Interviewer: The target is a small secreted protein from Colletotrichum, possibly just one domain: MKLIASITLAILAPSAVSAYMCNCFNRERPNIQVALQFCEPGSGTTRCWDKATNSQACILNKPITQADCDAHYSPKGDWIASCQHWTGGCPKGMTQM

The starting design is an 88-residue minibinder: QSIFEVFYELYQEMKSGKKDEDEVSNRVLSYLKIVAEVSGDPDVKEAYEVFKKAGDKKKVIGDVMVVIQELMQKNDPAELDKEVKKAQ

The two are predicted to dock like this:
């Protein structure tokens, strides 16, 4: 019987590999981490914040690039793009904004 | 409600549509002034002046949010939140 294997394969479907968690961090003060200006709701994104530090992250389908940080945060060049592969909602310890 | 949460709500009101933009802008200015006075932080004072003069306030409010995030990391957030609440 092949029906059980089909369900198992659906569970293994790569929906988990298409997401990223990104922010821009300040070159001089790297604990200053921001995402709000590029992380628009309603575009398949999830905005997360750490209430203890107010650091922010954005879960989205494509990684941001350095150009995204340069375009959304001033001064240009002070904000380093940082992304990691990520699936699911906000990490434990962060709150969805 | 923390200082950052207040600014986040104001940011959402400004970005989301046409709740009276002048009214939202005045609330941002009033709150920024309180935070600047309580904190004594020169970057917050500058953010107040930049926001006040900005022609496109929707563009500038995100930069204000960064200044506030930096303020909260330069200070004890619980203490600063308490002092701002007293000043309201």
């Amino acid at each position: 019987m092949k029906l059980i294997a089909s369900i198992t394969l659906a569970i293994l479907a790569p929906s988990a590999v298409s997401a990223y968690m990104c922010n821009c961090f300040n070159r001089e003060r790297p604990n200053i981490q921001v995402a709000l200006q590029f992380c628009e709701p309603g575009s398949g994104t999830t905005r997360c914040w750490d209430k203890a530090t107010n650091s922010q992250a954005c879960i989205l389908n494509k990684p941001i690039t350095q150009a995204d940080c340069d375009a959304h945060y001033s001064p240009k060049g002070d904000w380093i793009a940082s992304c990691q592969h990520w699936t699911g909602g906000c990490p434990k310890g962060m709150t969805q904004m | 409600q923390s200082i950052f949460e207040v600014f986040y709500e104001l940011y959402q009101e400004m970005k989301s549509g046409k709740k009276d933009e002048d009214e939202v802008s005045n609330r941002v200015l009033s709150y920024l002034k309180i935070v600047a006075e309580v904190s004594g932080d020169p970057d917050v004072k500058e953010a107040y002046e930049v926001f006040k003069k900005a022609g496109d306030k929707k563009k500038v409010i995100g930069d204000v949010m960064v200044v506030i995030q930096e303020l909260m990391q330069k200070n004890d957030p619980a203490e600063l939140d308490k002092e701002v609440k007293k000043a309201q």

How does it sit?

Designer: The prediction finds no reliable placement for it. All structures and outcomes here are computed, and none comes from a binding measurement.

Interviewer: What does Gln12Asp do in the binder's first helix?

Designer: Gln12 has no assignable partner, and the edit is predicted to be harmful. The binder remains unplaced, so contacts cannot explain why.

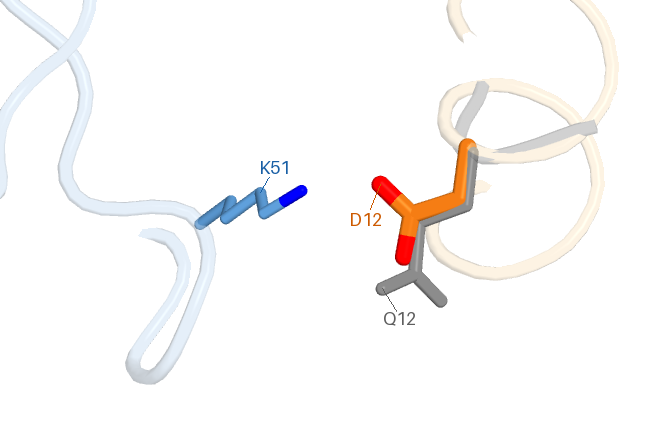
Gln12Asp near target Lys51, with the old binder overlaid on the new pose (old side chain gray, new orange, target blue). Only one of the repeated predictions is pictured each time, with dashes for its possible hydrogen bonds; only those that persist from model to model count as bonds in the text.

Interviewer: And Phe4Val + Tyr8Ile + Glu70Gln + Gln73Ser, across the first and fourth helices?

Designer: These positions also lack defined contacts. The predicted effect is negative, again without a trustworthy pose.

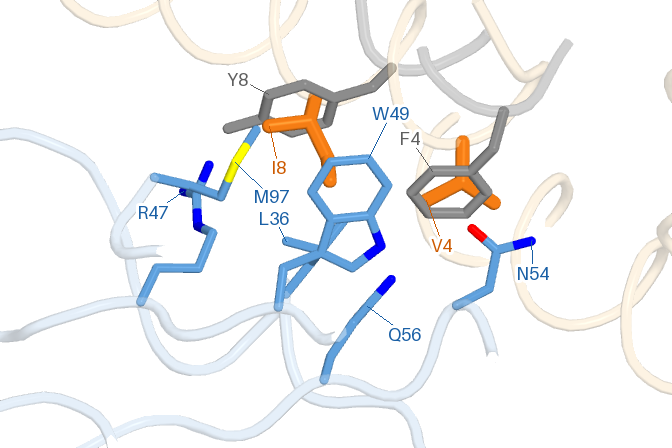
Tyr8Ile and Phe4Val, with target Leu36, Trp49 and Met97.

Interviewer: What about Tyr11His alone?

Designer: Tyr11 has no known partner in the starting design. Histidine is predicted to impair binding, and the placement stays uncertain.

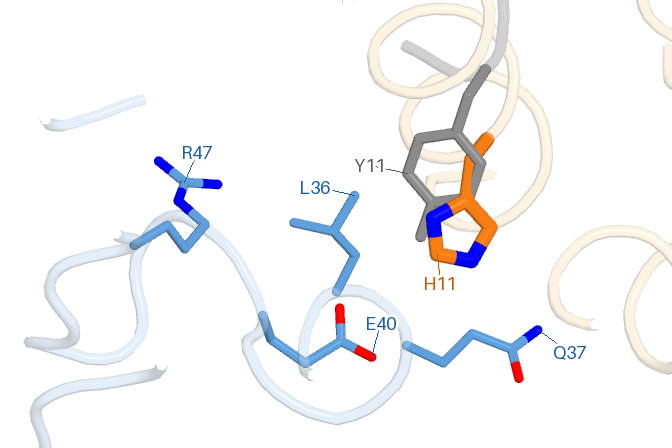
Tyr11His, with target Leu36 and Gln37.

Interviewer: How does Phe4Thr + Asp63Asn + Val66Trp + Glu70Trp fare?

Designer: Against the still unplaced starting design, this candidate is predicted to be harmful. No dependable interface emerges to interpret.

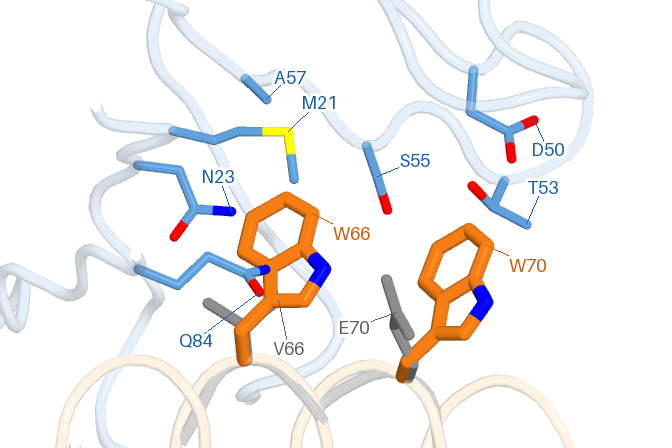
Val66Trp and Glu70Trp near target Met21, Asp50 and Thr53, with the old binder overlaid on the new pose.

Interviewer: And Tyr11His + Gln12Asp + Met65Glu?

Designer: None of the old residues has established contacts. The predicted effect is strongly positive, and this becomes the template, the design that further edits build on.

The binder now has a defined pose. His11 rests on target Leu36 and hydrogen-bonds to Gln37, while Asp12 meets target Pro41 and forms a salt bridge with Arg47. In the fourth helix, Glu65 lies against target Val34, Leu36 and Tyr73, hydrogen-bonding to Gln37, Tyr73 and the backbone of Ala35 and Leu36.

A carboxylate accepts hydrogen bonds far better than methionine, so Glu65 plausibly anchors the pose. The other two edits are each unfavorable alone, but may contribute in its company.

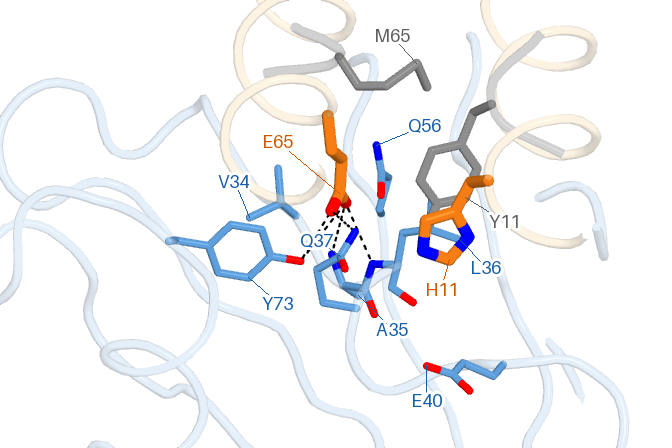
Met65Glu and Tyr11His, with target Ala35, Leu36, Gln37 and Tyr73.

Interviewer: What happens with Glu70Arg?

Designer: Glu70 touches target Ile32 and forms a salt bridge with Arg29. Reversing its charge is predicted to impair binding. Arg70 keeps the Ile32 contact but brings positive charge near Arg29, probably causing repulsion.

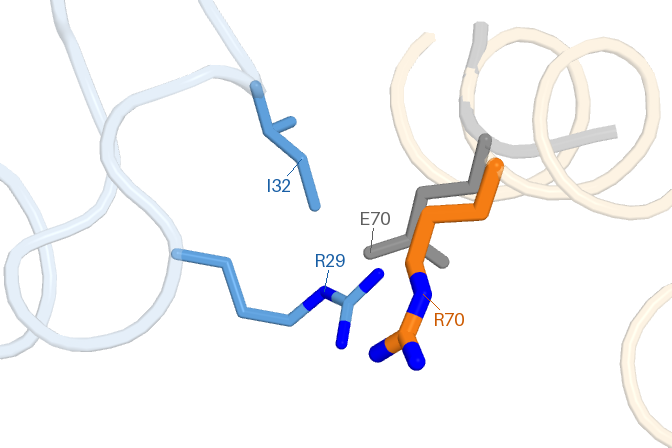
Glu70Arg, with target Arg29 and Ile32.

Interviewer: And Phe4Leu + Glu5Lys + Tyr8Glu + Asp63Gly?

Designer: Phe4, Glu5 and Tyr8 gather around target Trp49. Glu5 also pairs with target Lys51, Tyr8 touches target Leu36 and Met97, and Asp63 hydrogen-bonds to target Ser74. The set is predicted to be very harmful, and the defined pose disappears. Placing charge in a hydrophobic patch and lysine opposite lysine could both contribute.

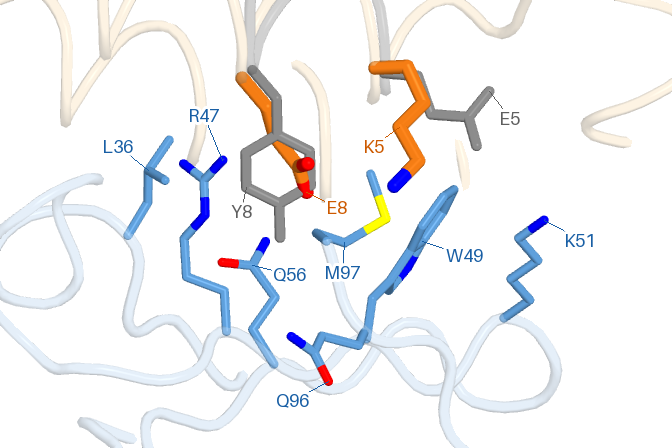
Tyr8Glu and Glu5Lys overlaid on the earlier pose, with target Leu36, Trp49 and Lys51.

Interviewer: What about Tyr8Met by itself?

Designer: Tyr8 lies against target Leu36, Trp49 and Met97. Methionine is predicted to be helpful and enters the template. It retains Leu36 and Met97 while trading Trp49 for target Arg47. A flexible hydrophobic chain may fit here more easily than a rigid ring.

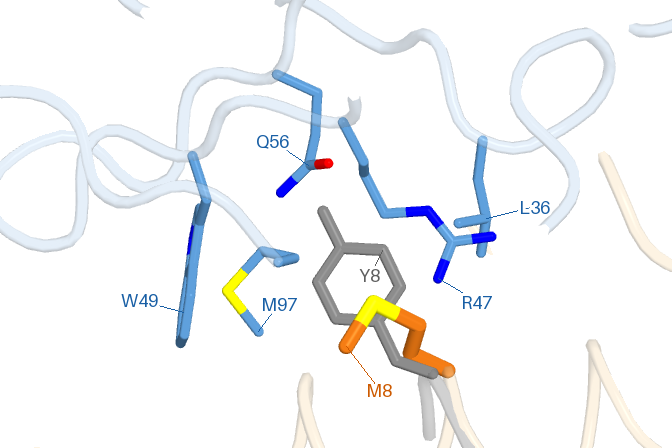
Tyr8Met, with target Leu36, Arg47, Trp49 and Met97.

Interviewer: How about Ser2Trp + Ile61Ser + Val66Met + Glu70Gln?

Designer: Ser2 grazes target Trp49, Ile61 grazes target Gln37, Val66 sits on target Tyr73 and Trp79, and Glu70 pairs with target Arg29. The predicted effect is negative. Trp2 gains packing and Ser61 a hydrogen bond, but the Arg29 salt bridge goes, as does binder Asp63's bond to the target Ser74 backbone. Those losses may outweigh the gains.

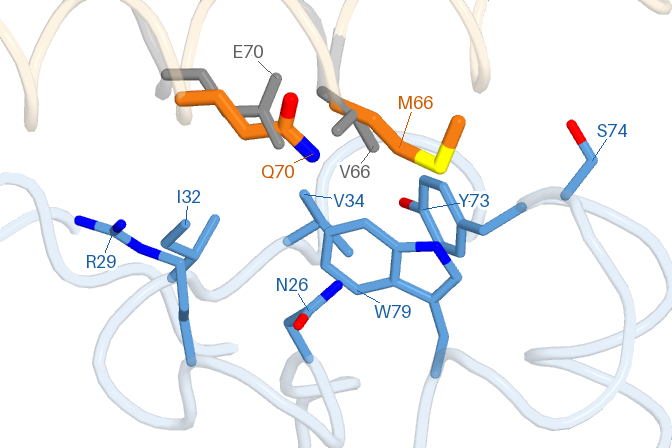
Val66Met and Glu70Gln, with target Arg29, Tyr73 and Trp79.

Interviewer: What does Phe7Trp do?

Designer: Phe7 rests against target Leu36. Enlarging the ring is predicted to be harmful. Tryptophan only brushes Leu36, suggesting a poorer fit, even though neighboring binder residues gain contacts.

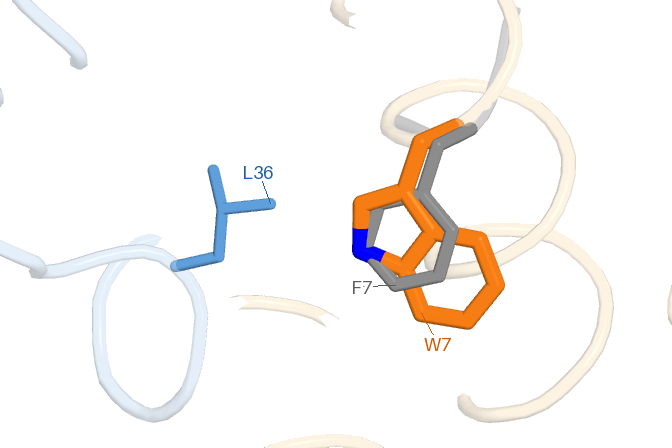
Phe7Trp, with target Leu36.

Interviewer: And Phe4Met?

Designer: Phe4 contacts target Trp49 and Gln56. This edit is predicted to improve binding and is kept. Met4 stays on Trp49, binder Met8 now reaches that ring too, and Val66 gains target Val34. The slimmer side chain may let both helices settle better.

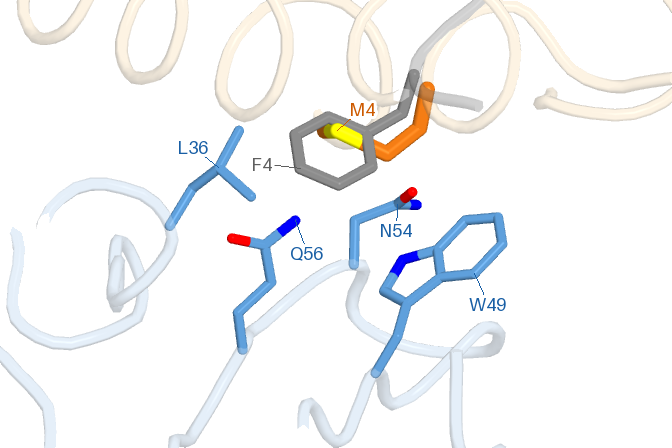
Phe4Met, with target Trp49 and Gln56.

Interviewer: What of Gly62Ala + Met72Leu?

Designer: Gly62 skims target Gln37, His72 and Tyr73, and Met72 touches target Asn54. The pair is predicted to impair binding. Leu72 keeps its partner and Ala62 presses on Gln37 and Tyr73, but binder Asp63 loses its hydrogen bonds to target Ser74. Perhaps even a methyl group crowds this close approach, though neither edit is isolated.

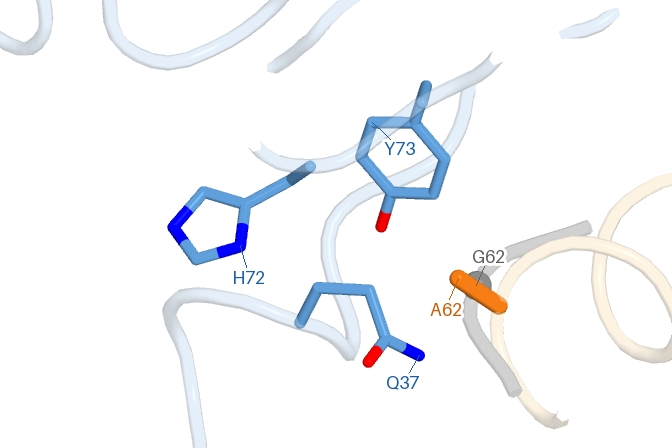
Gly62Ala, with target Gln37, His72 and Tyr73.

Interviewer: And Gly55Lys + Gln69Val + Met72Leu + Lys74Asp?

Designer: Gly55 and Lys74 have no persistent partners. Gln69 hydrogen-bonds to the target backbone at Gln33 and Asn54, and Met72 touches the latter. The predicted effect is positive, so all four join the template.

Val69 meets target Val34, Leu72 stays on target Asn54, and Lys55 remains unengaged in its loop. Asp74 takes over the salt bridge to target Arg29 from binder Glu70. That pairing and the added hydrophobic contact may explain the gain, but the credit cannot be divided.

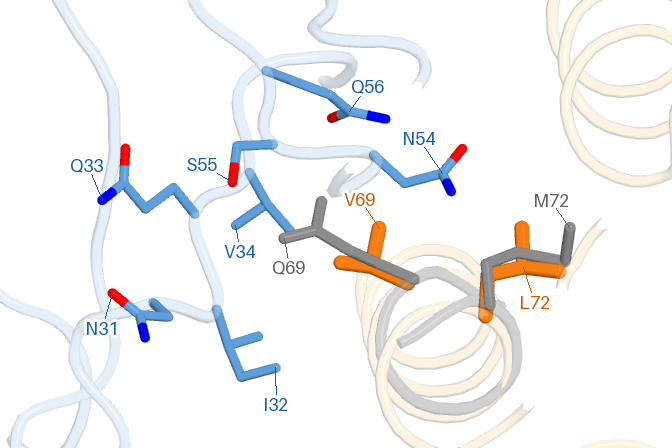
Gln69Val and Met72Leu, with target Gln33, Val34 and Asn54.

Interviewer: How does Lys15Glu + Glu65Asp + Glu70Leu compare?

Designer: Lys15 bonds to target Gln37 and pairs with Glu40, Glu65 holds its hydrogen-bond network, and Glu70 touches target Ile32. This candidate is predicted to impair binding severely. Leu70 keeps its contact, but Glu15 faces the like charge of target Glu40. Asp65 bonds to target Gln56 instead of the former partners, probably because it is too short to reach them.

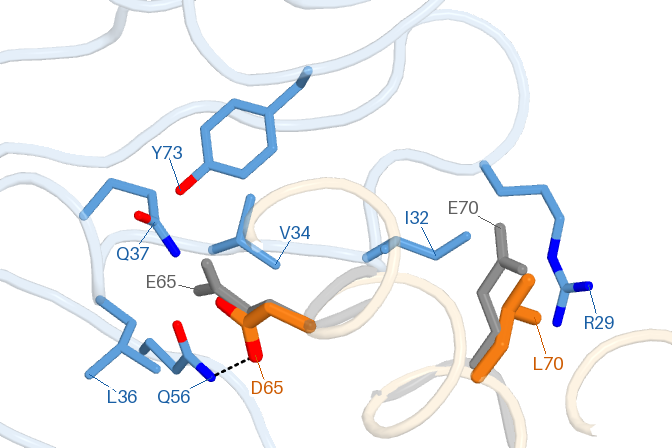
Glu65Asp and Glu70Leu, with target Ile32, Leu36, Gln56 and Tyr73.

Interviewer: And Lys15Tyr + Ile61Leu + Gly62Tyr + Leu72Asn?

Designer: Lys15 engages target Gln37 and Glu40, binder Ile61 and Gly62 lightly touch that same glutamine, and Leu72 meets target Asn54. The predicted effect is strongly negative. Tyr62 lies on target Leu36 and Gln37, while binder Phe7 loses its Leu36 packing and binder His11 its Gln37 bond. The bulky ring may displace the first helix, although the other edits could share the blame.

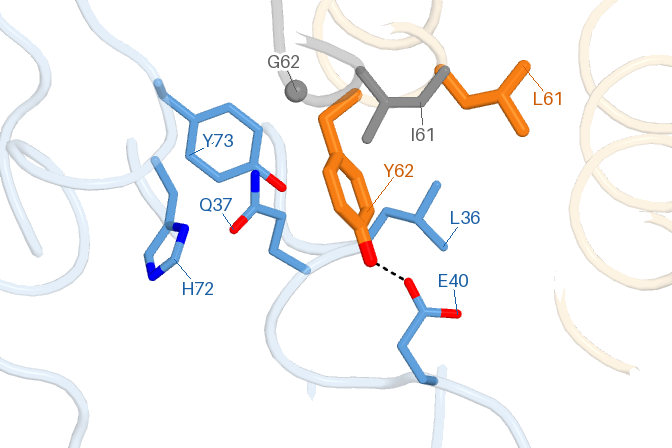
Gly62Tyr and Ile61Leu, with target Leu36, Gln37 and Glu40.

Interviewer: What about Lys15Phe + Asp63Glu + Glu65Gly + Gln73Lys?

Designer: Lys15 pairs with target Glu40, Asp63 bonds to target Ser74, Glu65 has its network, and Gln73 bonds to the target backbone at Asn31 and Thr53. Together the edits are predicted to be very harmful. Glu63 and Lys73 preserve the backbone bonds, but Phe15 cannot form a salt bridge and Gly65 makes no lasting contact. Losing the Glu65 network is the likeliest cause.

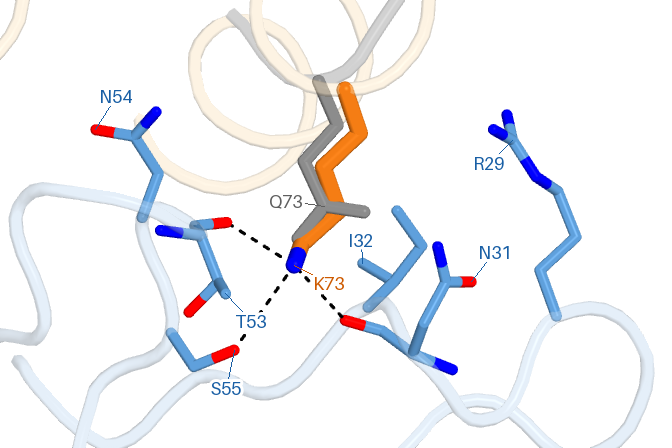
Gln73Lys, with target Asn31, Thr53 and Ser55.

Interviewer: And Leu29Ile, in the second helix?

Designer: Leu29 has no regular contact with the target. The swap is predicted to be harmless but no better, and the template stays unchanged. Isoleucine is equally uninvolved, which probably explains it.

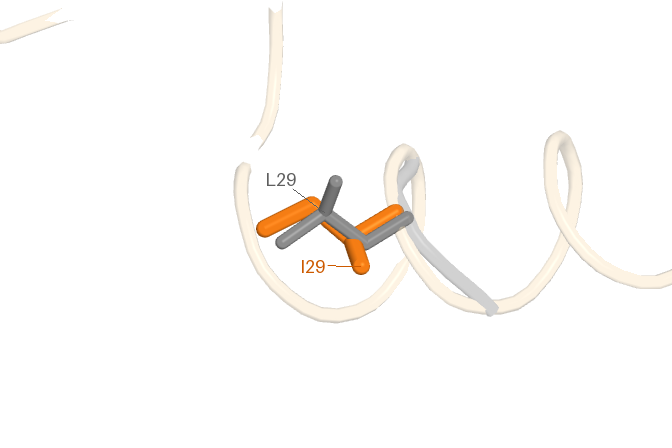
Leu29Ile, with no target residue close enough to show.

Interviewer: What does Lys15Met + Val60Ala do?

Designer: Lys15 has its bonds to target Gln37 and Glu40, while Val60 has no consistent partner. The pair is predicted to be helpful and is carried forward. Met15 simply leans on target Glu40. Binder Lys58's backbone now bonds to target Gln37, and binder Lys59 to target Ser74, although Glu65 loses its Gln37 bond and Val69 its contact with target Val34. A small repositioning may repay the lost salt bridge, and either edit could drive it.

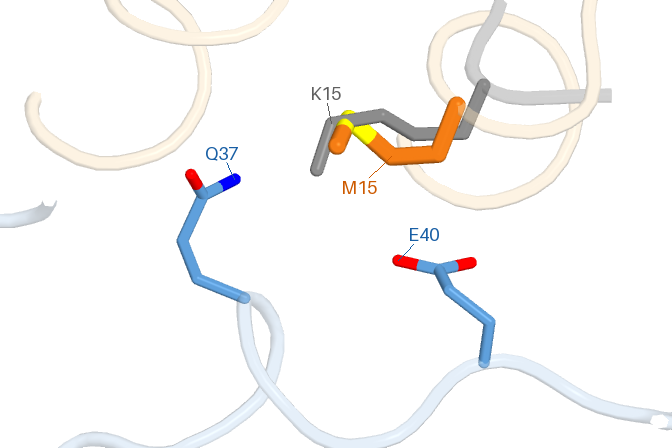
Lys15Met, with target Gln37 and Glu40.

Interviewer: Which design comes out best overall?

Designer: That candidate, which has a confidently modelled interface and is predicted to bind far better than the start. It carries Phe4Met + Tyr8Met + Tyr11His + Gln12Asp + Lys15Met + Gly55Lys + Val60Ala + Met65Glu + Gln69Val + Met72Leu + Lys74Asp.

Its sequence is: QSIMEVFMELHDEMMSGKKDEDEVSNRVLSYLKIVAEVSGDPDVKEAYEVFKKAKDKKKAIGDVEVVIVELLQDNDPAELDKEVKKAQ

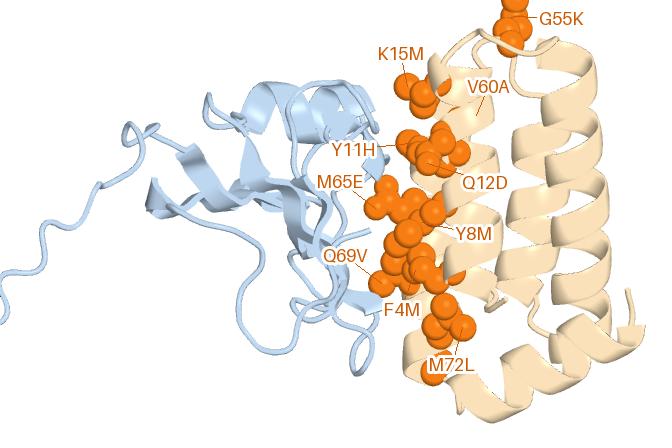
The final complex, with the target pale blue, the binder pale orange and side chains that differ from the start as orange spheres.

Interviewer: So what does this target want from a binder?

Designer: The predictions favor two helices that combine hydrophobic packing with well-placed polar groups. On the first, they favor flexible methionines at 4 and 8 against target Trp49, Phe7 on target Leu36, His11 bonding to target Gln37, and Asp12 opposite target Arg47. Position 15 need not be charged.

On the fourth, they favor Glu65 reaching target Tyr73 and the backbone of Ala35 and Leu36. Around it, they prefer glycine at 62, Asp63 bonding to target Ser74, compact hydrophobic residues at 66 and 69, and an acid at 70 or 74 for target Arg29.

They disfavor tryptophan at 7 and arginine at 70. On the less direct evidence of combined edits, they also argue against shortening Glu65, adding bulk at 62, or placing lysine at 5 and an acid at 8.